Biochemist: The target is the homoprotocatechuate degradation operon regulator HpaR, from Hyphomicrobiales.

Target sequence: MLPRDTRRSLPIALLRAREAVMSRFRPMLAEHGVTEQQWRTLRVLYEAGAIEAAELAQRACVLPPSLTRIIMALEERGLLTRTRHEKDGRRVLLDITDRGRTLIAAVTPESVAIYREMEAKFGKEEIERLLDQLESLVDAL

Starting minibinder: PIEEVREIFIRYARQRLEDNDFEDDERAKKLLEFIEEGFEIFEDWLEKNEKDMTEDEQAELMRQFLEELEEMLEEIIEELREEREQ

In silico complex, binder last:
């Protein structure tokens, strides 16, 4: 049975919430010449260090069609490197560059400011509760 | 068969570059590397996720992937043509 109100539809509610949050970040990302998916990819590389492309796709929530184009765009800008792992023959390893780290550092103050604004409006504790519930939902499914 | 699709697409991509006299261009060669790596990424990703997907879903994802690769190919050809006209 479908919910009576689209605001009580879980898939639609998640979509609306994601857009509300990302609309705060998108202008800042555009100022630095990166898309949301490119930014997500760089963030995962920054946290993980050198990783395989298939794992990057999973962790950044990017499907293979998009990831190939993202890798090309980011490498062209010097923000990541890719190497073929000769010993394994088939693995492509990706790592963030110093220039990529510099971009993350340049974005960080603006990102922090946006997070502070969301905390002031919604509540820091409420954000933590929401994150915990989202994790629980993902784990249950 | 993904191996057959890969061979066919790579041959198509090489032919497109050759027809435009870009087969020796360094950016064209690099794009072919990205295409081959793209198929490797797709194959590895599919191995890890295929049991959670129907055959129709796998086919649709493959179609989207090939569409993306073709767009990348046509973009580089157009860029190289514009530079040649300068």

Structural biologist: All the structures and outcomes here are computed, and none is measured.

Biochemist: How does the binder fare with L31E/E33D/E43D/E68K?

Structural biologist: It is far less likely to bind, by the model, which finds no reliable placement for it. Originally, binder E33, E43 and E68 form salt bridges with target R82, R90 and R69, respectively. Lysine at 68 may repel that last arginine, but the simultaneous swaps prevent singling it out.

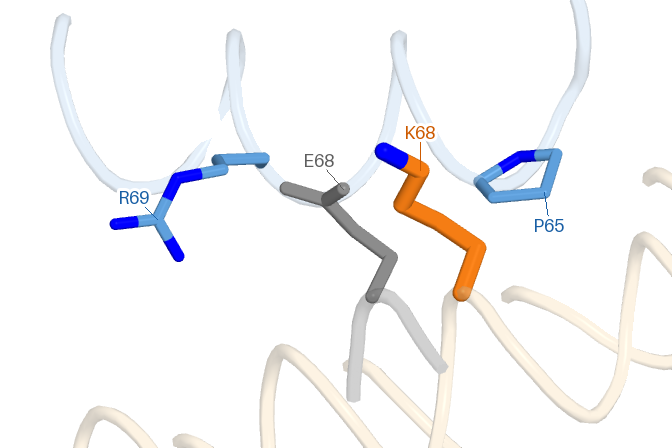
E68K near target P65 and R69, with the old side chain gray, the new one orange and target residues blue. Each close-up shows one of several predicted models, with close polar atoms joined by dashes; the text counts only contacts that most of the models share.

Biochemist: What about G38A, in the binder's second helix?

Structural biologist: It is predicted to be tolerated, with no real gain. Glycine only grazes target T68, and so does alanine, whose methyl group probably reaches too little surface to matter. The starting design remains the parent sequence.

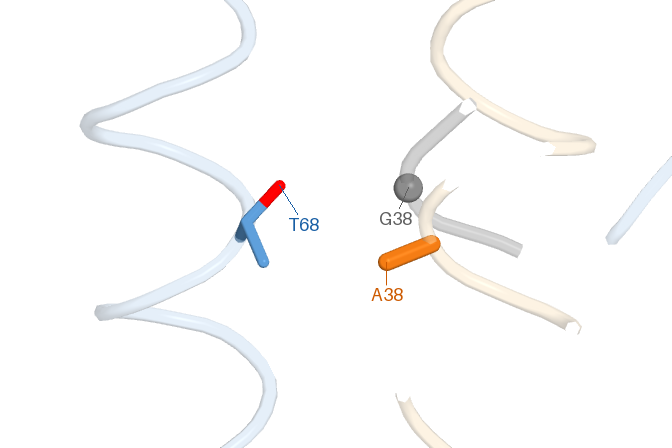
G38A beside target T68.

Biochemist: And M72V, in the third helix?

Structural biologist: The predicted effect is strongly negative, with no dependable complex. The binder's methionine lies against target T68, R69 and the target's own M72. Valine is shorter, and this parent sequence may be unable to spare that reach.

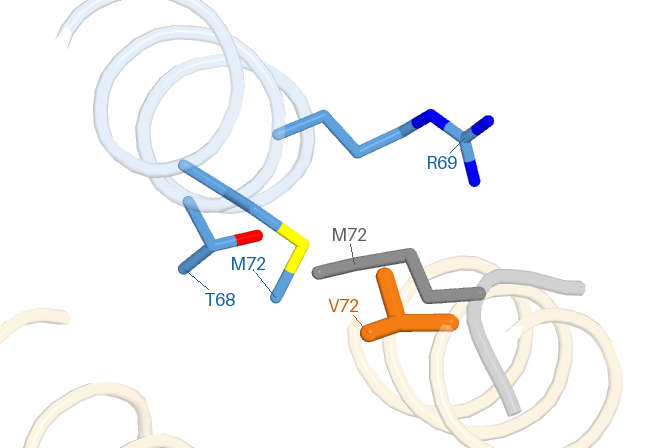
M72V with target T68, R69 and M72.

Biochemist: What does D44N do?

Structural biologist: It performs about equally in silico. Binder D44 rests on target A54, close to the negative charge of target E52. Asparagine removes that possible repulsion but only brushes those residues and target R90 and R91, so the effects may cancel.

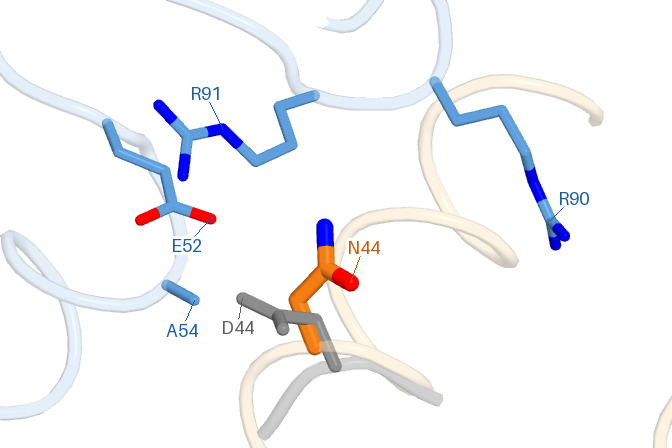
D44N among target E52, A54, R90 and R91.

Biochemist: How does E43D/F65M/L69N/M72S compare?

Structural biologist: It is expected to be a weaker binder. Binder D43 preserves the salt bridge to target R90, and M65 still meets target P65. But serine at 72 loses the methionine's contacts, and asparagine at 69 loses a faint touch on target T68. Reduced nonpolar coverage is a plausible cause, though no swap is isolated.

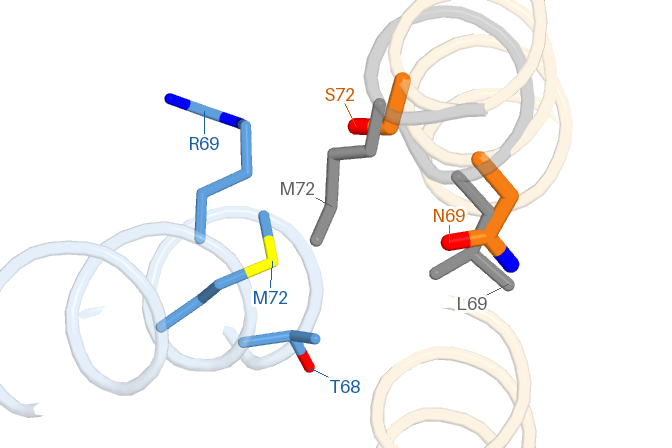
M72S and L69N opposite target T68, R69 and M72.

Biochemist: What happens with E37H/E40D/E43M/E68D?

Structural biologist: It is predicted to be severely damaging, and the binder has no trustworthy position. The replaced glutamates pair with target R82, R84, R90 and R69, in that order. Removing or shortening them together probably disrupts the match to this arginine-rich surface.

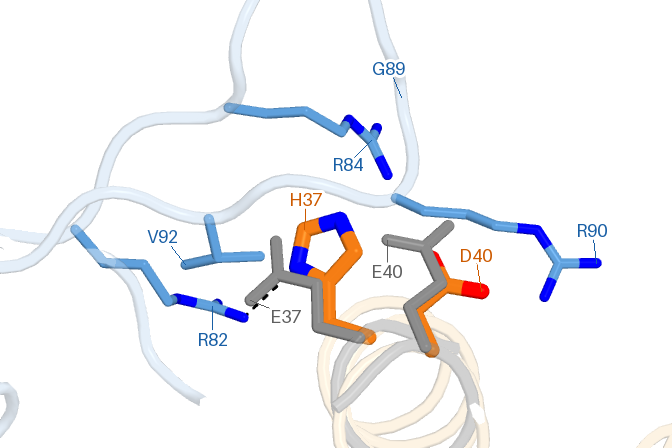
E37H and E40D with target R82, R84, G89, R90 and V92.

Biochemist: And D44E?

Structural biologist: The predicted effect is neutral. The longer acid keeps its contact with target A54 and reaches target R91 for a salt bridge, yet remains near target E52. Attraction and repulsion may offset each other, and the parent sequence is still the starting design.

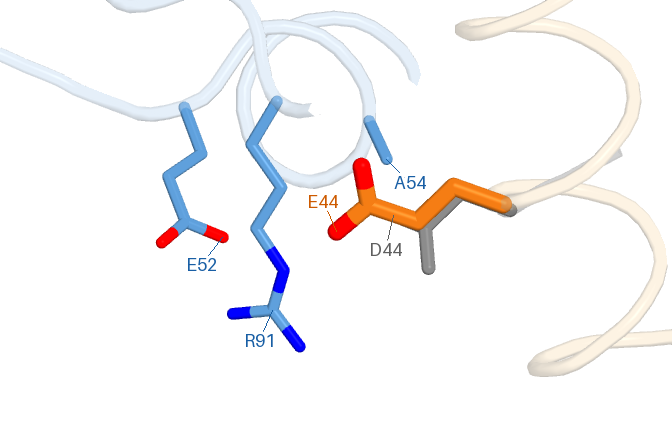
D44E near target E52, A54 and R91.

Biochemist: What comes of L31F/F34E/E40H/N49S?

Structural biologist: It underperforms in silico. Binder F34 covers target I71, M72, E75 and R82. Glutamate there pairs with R82, but loses I71 and brings a negative charge near the target's E75. Histidine at 40 gives up the salt bridge to target R84, while positions 31 and 49 lose marginal contacts. Losing the ring looks costly, though the blame may be shared.

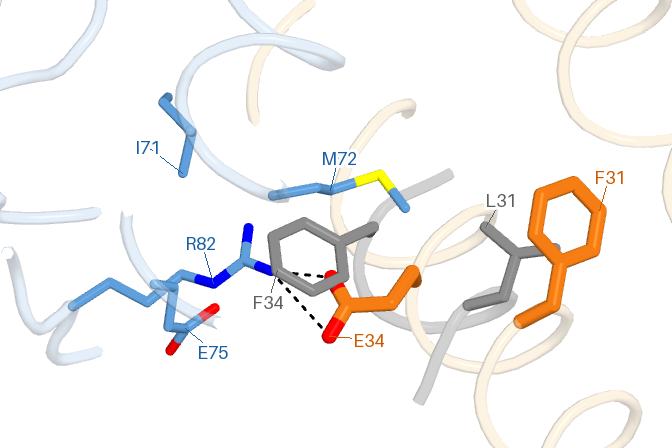
F34E and L31F with target I71, M72, E75 and R82.

Biochemist: How about G38M?

Structural biologist: It is expected to be a stronger binder, and becomes the parent sequence. Where glycine scarcely meets target T68, methionine settles against both T68 and I71. Other contacts shift too, including a new salt bridge from binder E71 to target R69, but the same shifts accompany alanine without benefit. That points to the long nonpolar side chain filling available space.

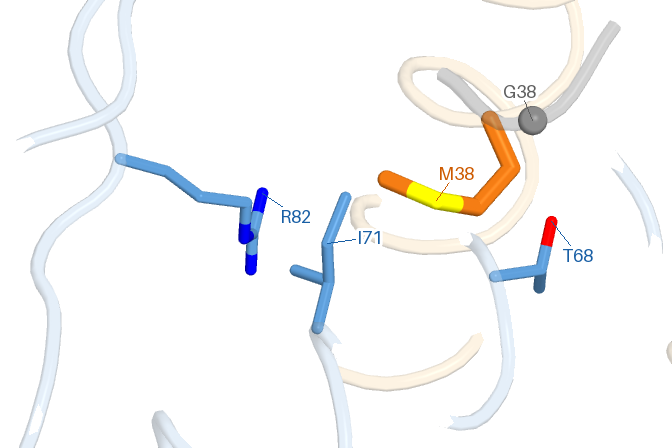
G38M with target T68, I71 and R82.

Biochemist: On that background, what does E37I/E40K/K48E/E68Y do?

Structural biologist: The model makes it much less likely to bind and cannot place it convincingly. Binder E37 and E68 lose the charges that pair with target arginines. Meanwhile, E40K and K48E reverse the charges facing target R84 and E52, respectively. Together they probably spoil the electrostatic fit.

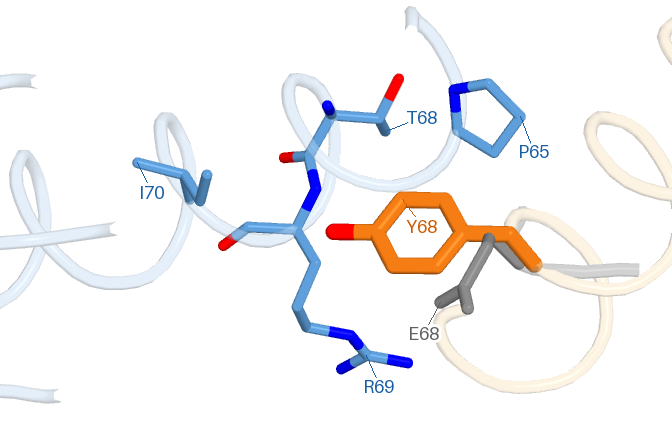
E68Y, with the variant laid onto the earlier design's pose, near target P65, T68, R69 and I70.

Biochemist: And F34M alone?

Structural biologist: The predicted effect is heavily negative. Phenylalanine now spans target T68, I71, M72 and R82, whereas methionine retains only M72 and R82. Binder M72 also loses contact with target R69. A hydrophobic side chain is apparently not enough here, and the broad, rigid ring seems to matter.

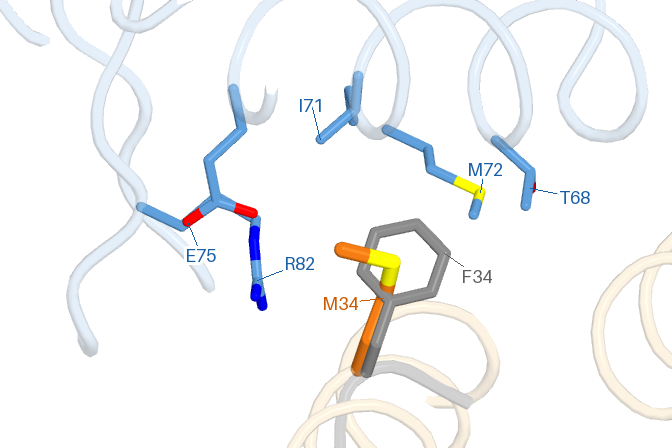
F34M with target T68, I71, M72, E75 and R82.

Biochemist: What is the result of K48H?

Structural biologist: It is predicted to be tolerated, without an advantage. Lysine's salt bridge to target E52 gives way to a slight touch on target A54, suggesting that the bridge contributes little. The parent sequence keeps lysine.

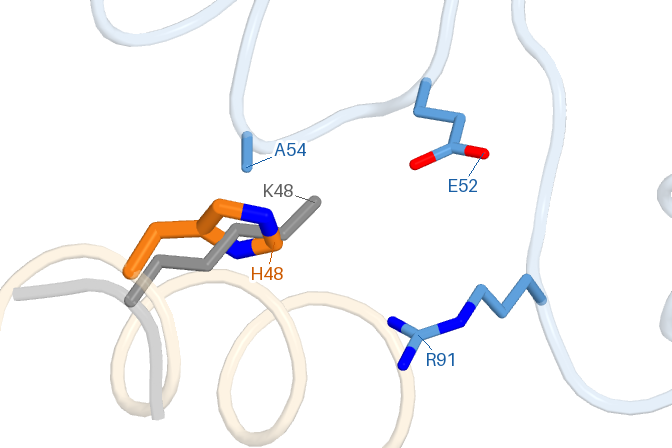
K48H near target E52, A54 and R91.

Biochemist: How does L61K fare?

Structural biologist: It underperforms badly in silico, yielding no credible complex. Binder L61, in the third helix, nestles against target L63 and P65. Both are nonpolar, so lysine would probably have to shed water from its charge without a compensating partner.

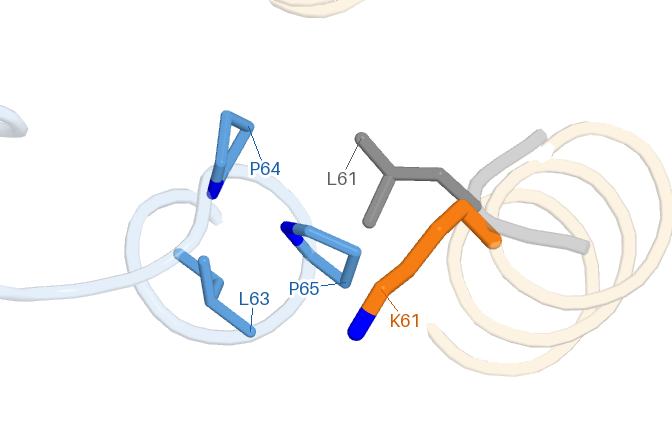
L61K beside target L63, P64 and P65.

Biochemist: What about M72Y?

Structural biologist: It is less likely to bind, by the model. Tyrosine still touches target M72 but loses T68 and R69. Binder F34 also loses target I71, binder F65 loses target P65, and binder E75 loses its bridge to target R69. The bulky ring may unsettle the surrounding fit.

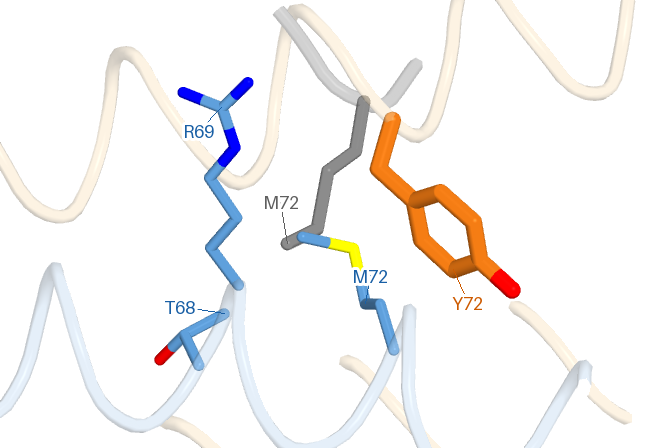
M72Y with target T68, R69 and M72.

Biochemist: And K48L?

Structural biologist: It is predicted to be advantageous, and joins G38M in the parent sequence. Leucine trades the salt bridge with target E52 for nonpolar contact with target A54, which histidine only skims. Binder N49 also gains a hydrogen bond to target Q58, and binder F65 reaches target P64. Covering alanine's methyl group may seat this end of the second helix better.

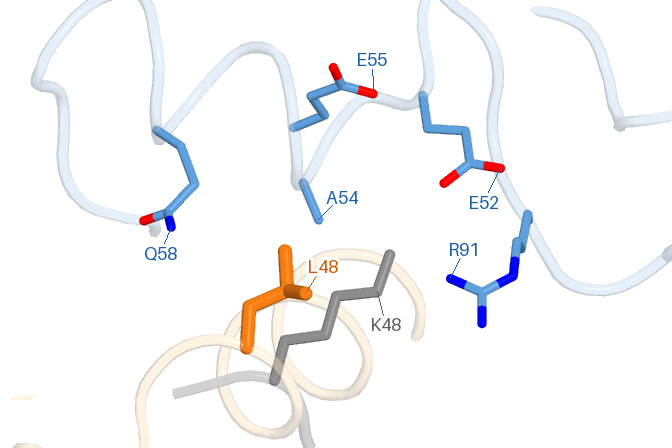
K48L among target E52, A54, E55, Q58 and R91.

Biochemist: What does E37D/L61E/L69F/E71D give?

Structural biologist: It is expected to be a far weaker binder, with no reliable docked arrangement. The acids pairing with target R82 and R69 get shorter, and position 69 gets bulkier near target T68. My main suspect is L61E, which puts charge against target L63 and P65, as the damaging lysine does. This combination cannot establish that, however.

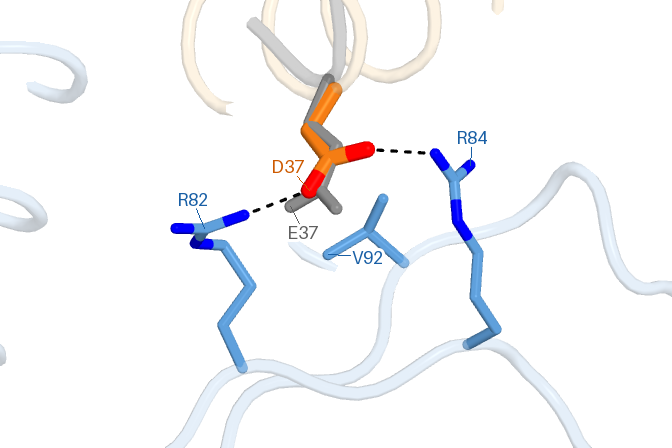
E37D with target R82, R84 and V92.

Biochemist: How does M72V behave in the current parent sequence?

Structural biologist: This time the predicted effect is neutral, so it is not adopted. Valine loses target T68 but keeps R69 and M72, while binder E68 gains close contact with target R69. The same swap is severely damaging in the starting design. Perhaps binder M38, which covers target T68, and L48 now provide enough support to make the methionine dispensable.

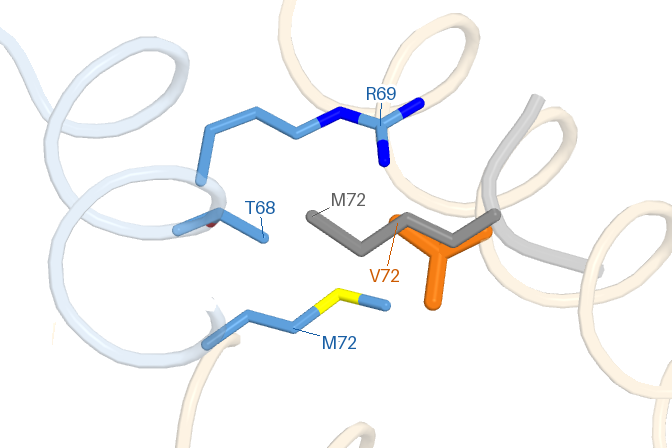
M72V facing target T68, R69 and M72.

Biochemist: And E37D/E43F/D44N/M72V?

Structural biologist: It outperforms the parent sequence in silico and replaces it. Binder D37 forms salt bridges with both target R82 and R84, where glutamate bridges only R82, although binder E40 loses its own bridge to R84. Binder N44 exchanges the bridge that aspartate makes to target R91 in this background for hydrogen bonds to target E52 and the backbone of R90. Binder V72 keeps target R69 and M72. Neither residue at 43 touches the target consistently, so contacts do not explain any role for it. D44N and M72V are each neutral in their latest solo variants, and the other swaps are never isolated, so the credit belongs to the combination.

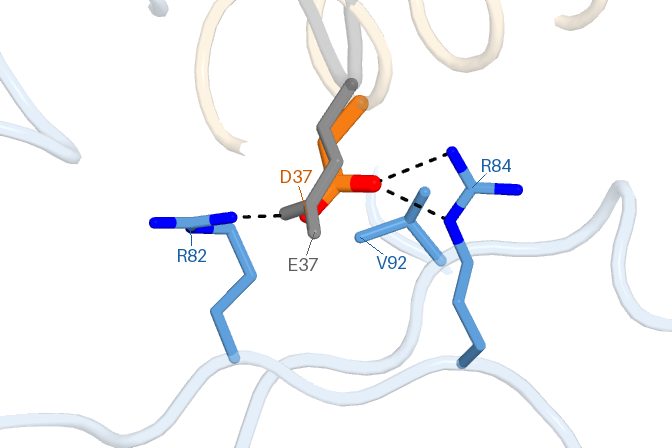
E37D opposite target R82, R84 and V92.

Biochemist: Which design is best overall?

Structural biologist: That one, carrying E37D/G38M/E43F/D44N/K48L/M72V. It is expected to be a much stronger binder than the starting design, and its interface is predicted with confidence.

Final sequence: PIEEVREIFIRYARQRLEDNDFEDDERAKKLLEFIEDMFEIFFNWLELNEKDMTEDEQAELMRQFLEELEEVLEEIIEELREEREQ

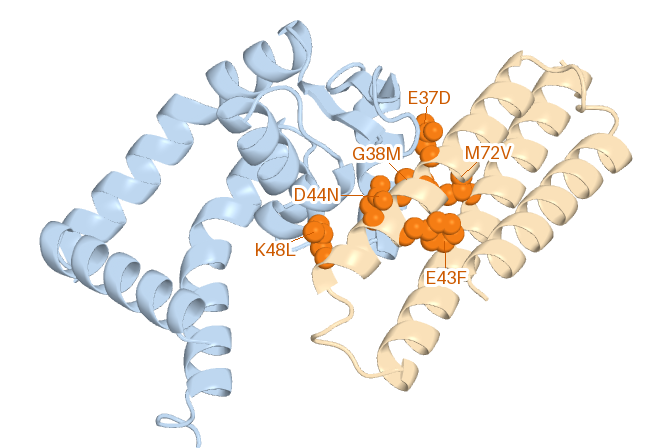
The whole final complex, with the target pale blue, the binder pale orange and side chains that differ from the start as orange spheres.

Biochemist: What does this target want from a binder?

Structural biologist: The predictions favor nonpolar coverage from the second and third helices. The clearest preferences on the binder are an aromatic ring at 34 and a long hydrophobic side chain at 38, both over target T68 and I71, leucine at 48 on target A54, and leucine at 61 on target L63 and P65. Binder F42, W45 and F65 also cover parts of the target's L63 to P65 stretch, and binder I41 meets target A53 and V92, though none is varied alone.

Around that core, the model favors acids facing arginines, with binder D37 at target R82 and R84, and binder E68, E71 and E75 at target R69. That evidence comes from contacts and combined swaps. Binder position 44 accepts an acid or an amide, and N49 supplies a hydrogen bond to target Q58. Position 72 suits methionine, or valine once the rest of the interface is reinforced.

The predictions argue against charge at binder position 61, losing the ring at 34, tyrosine at 72, and removing or reversing several arginine-facing acids together. They also caution against judging by salt bridges alone, since adding one at 44 brings no predicted gain, while trading one for nonpolar contact at 48 does.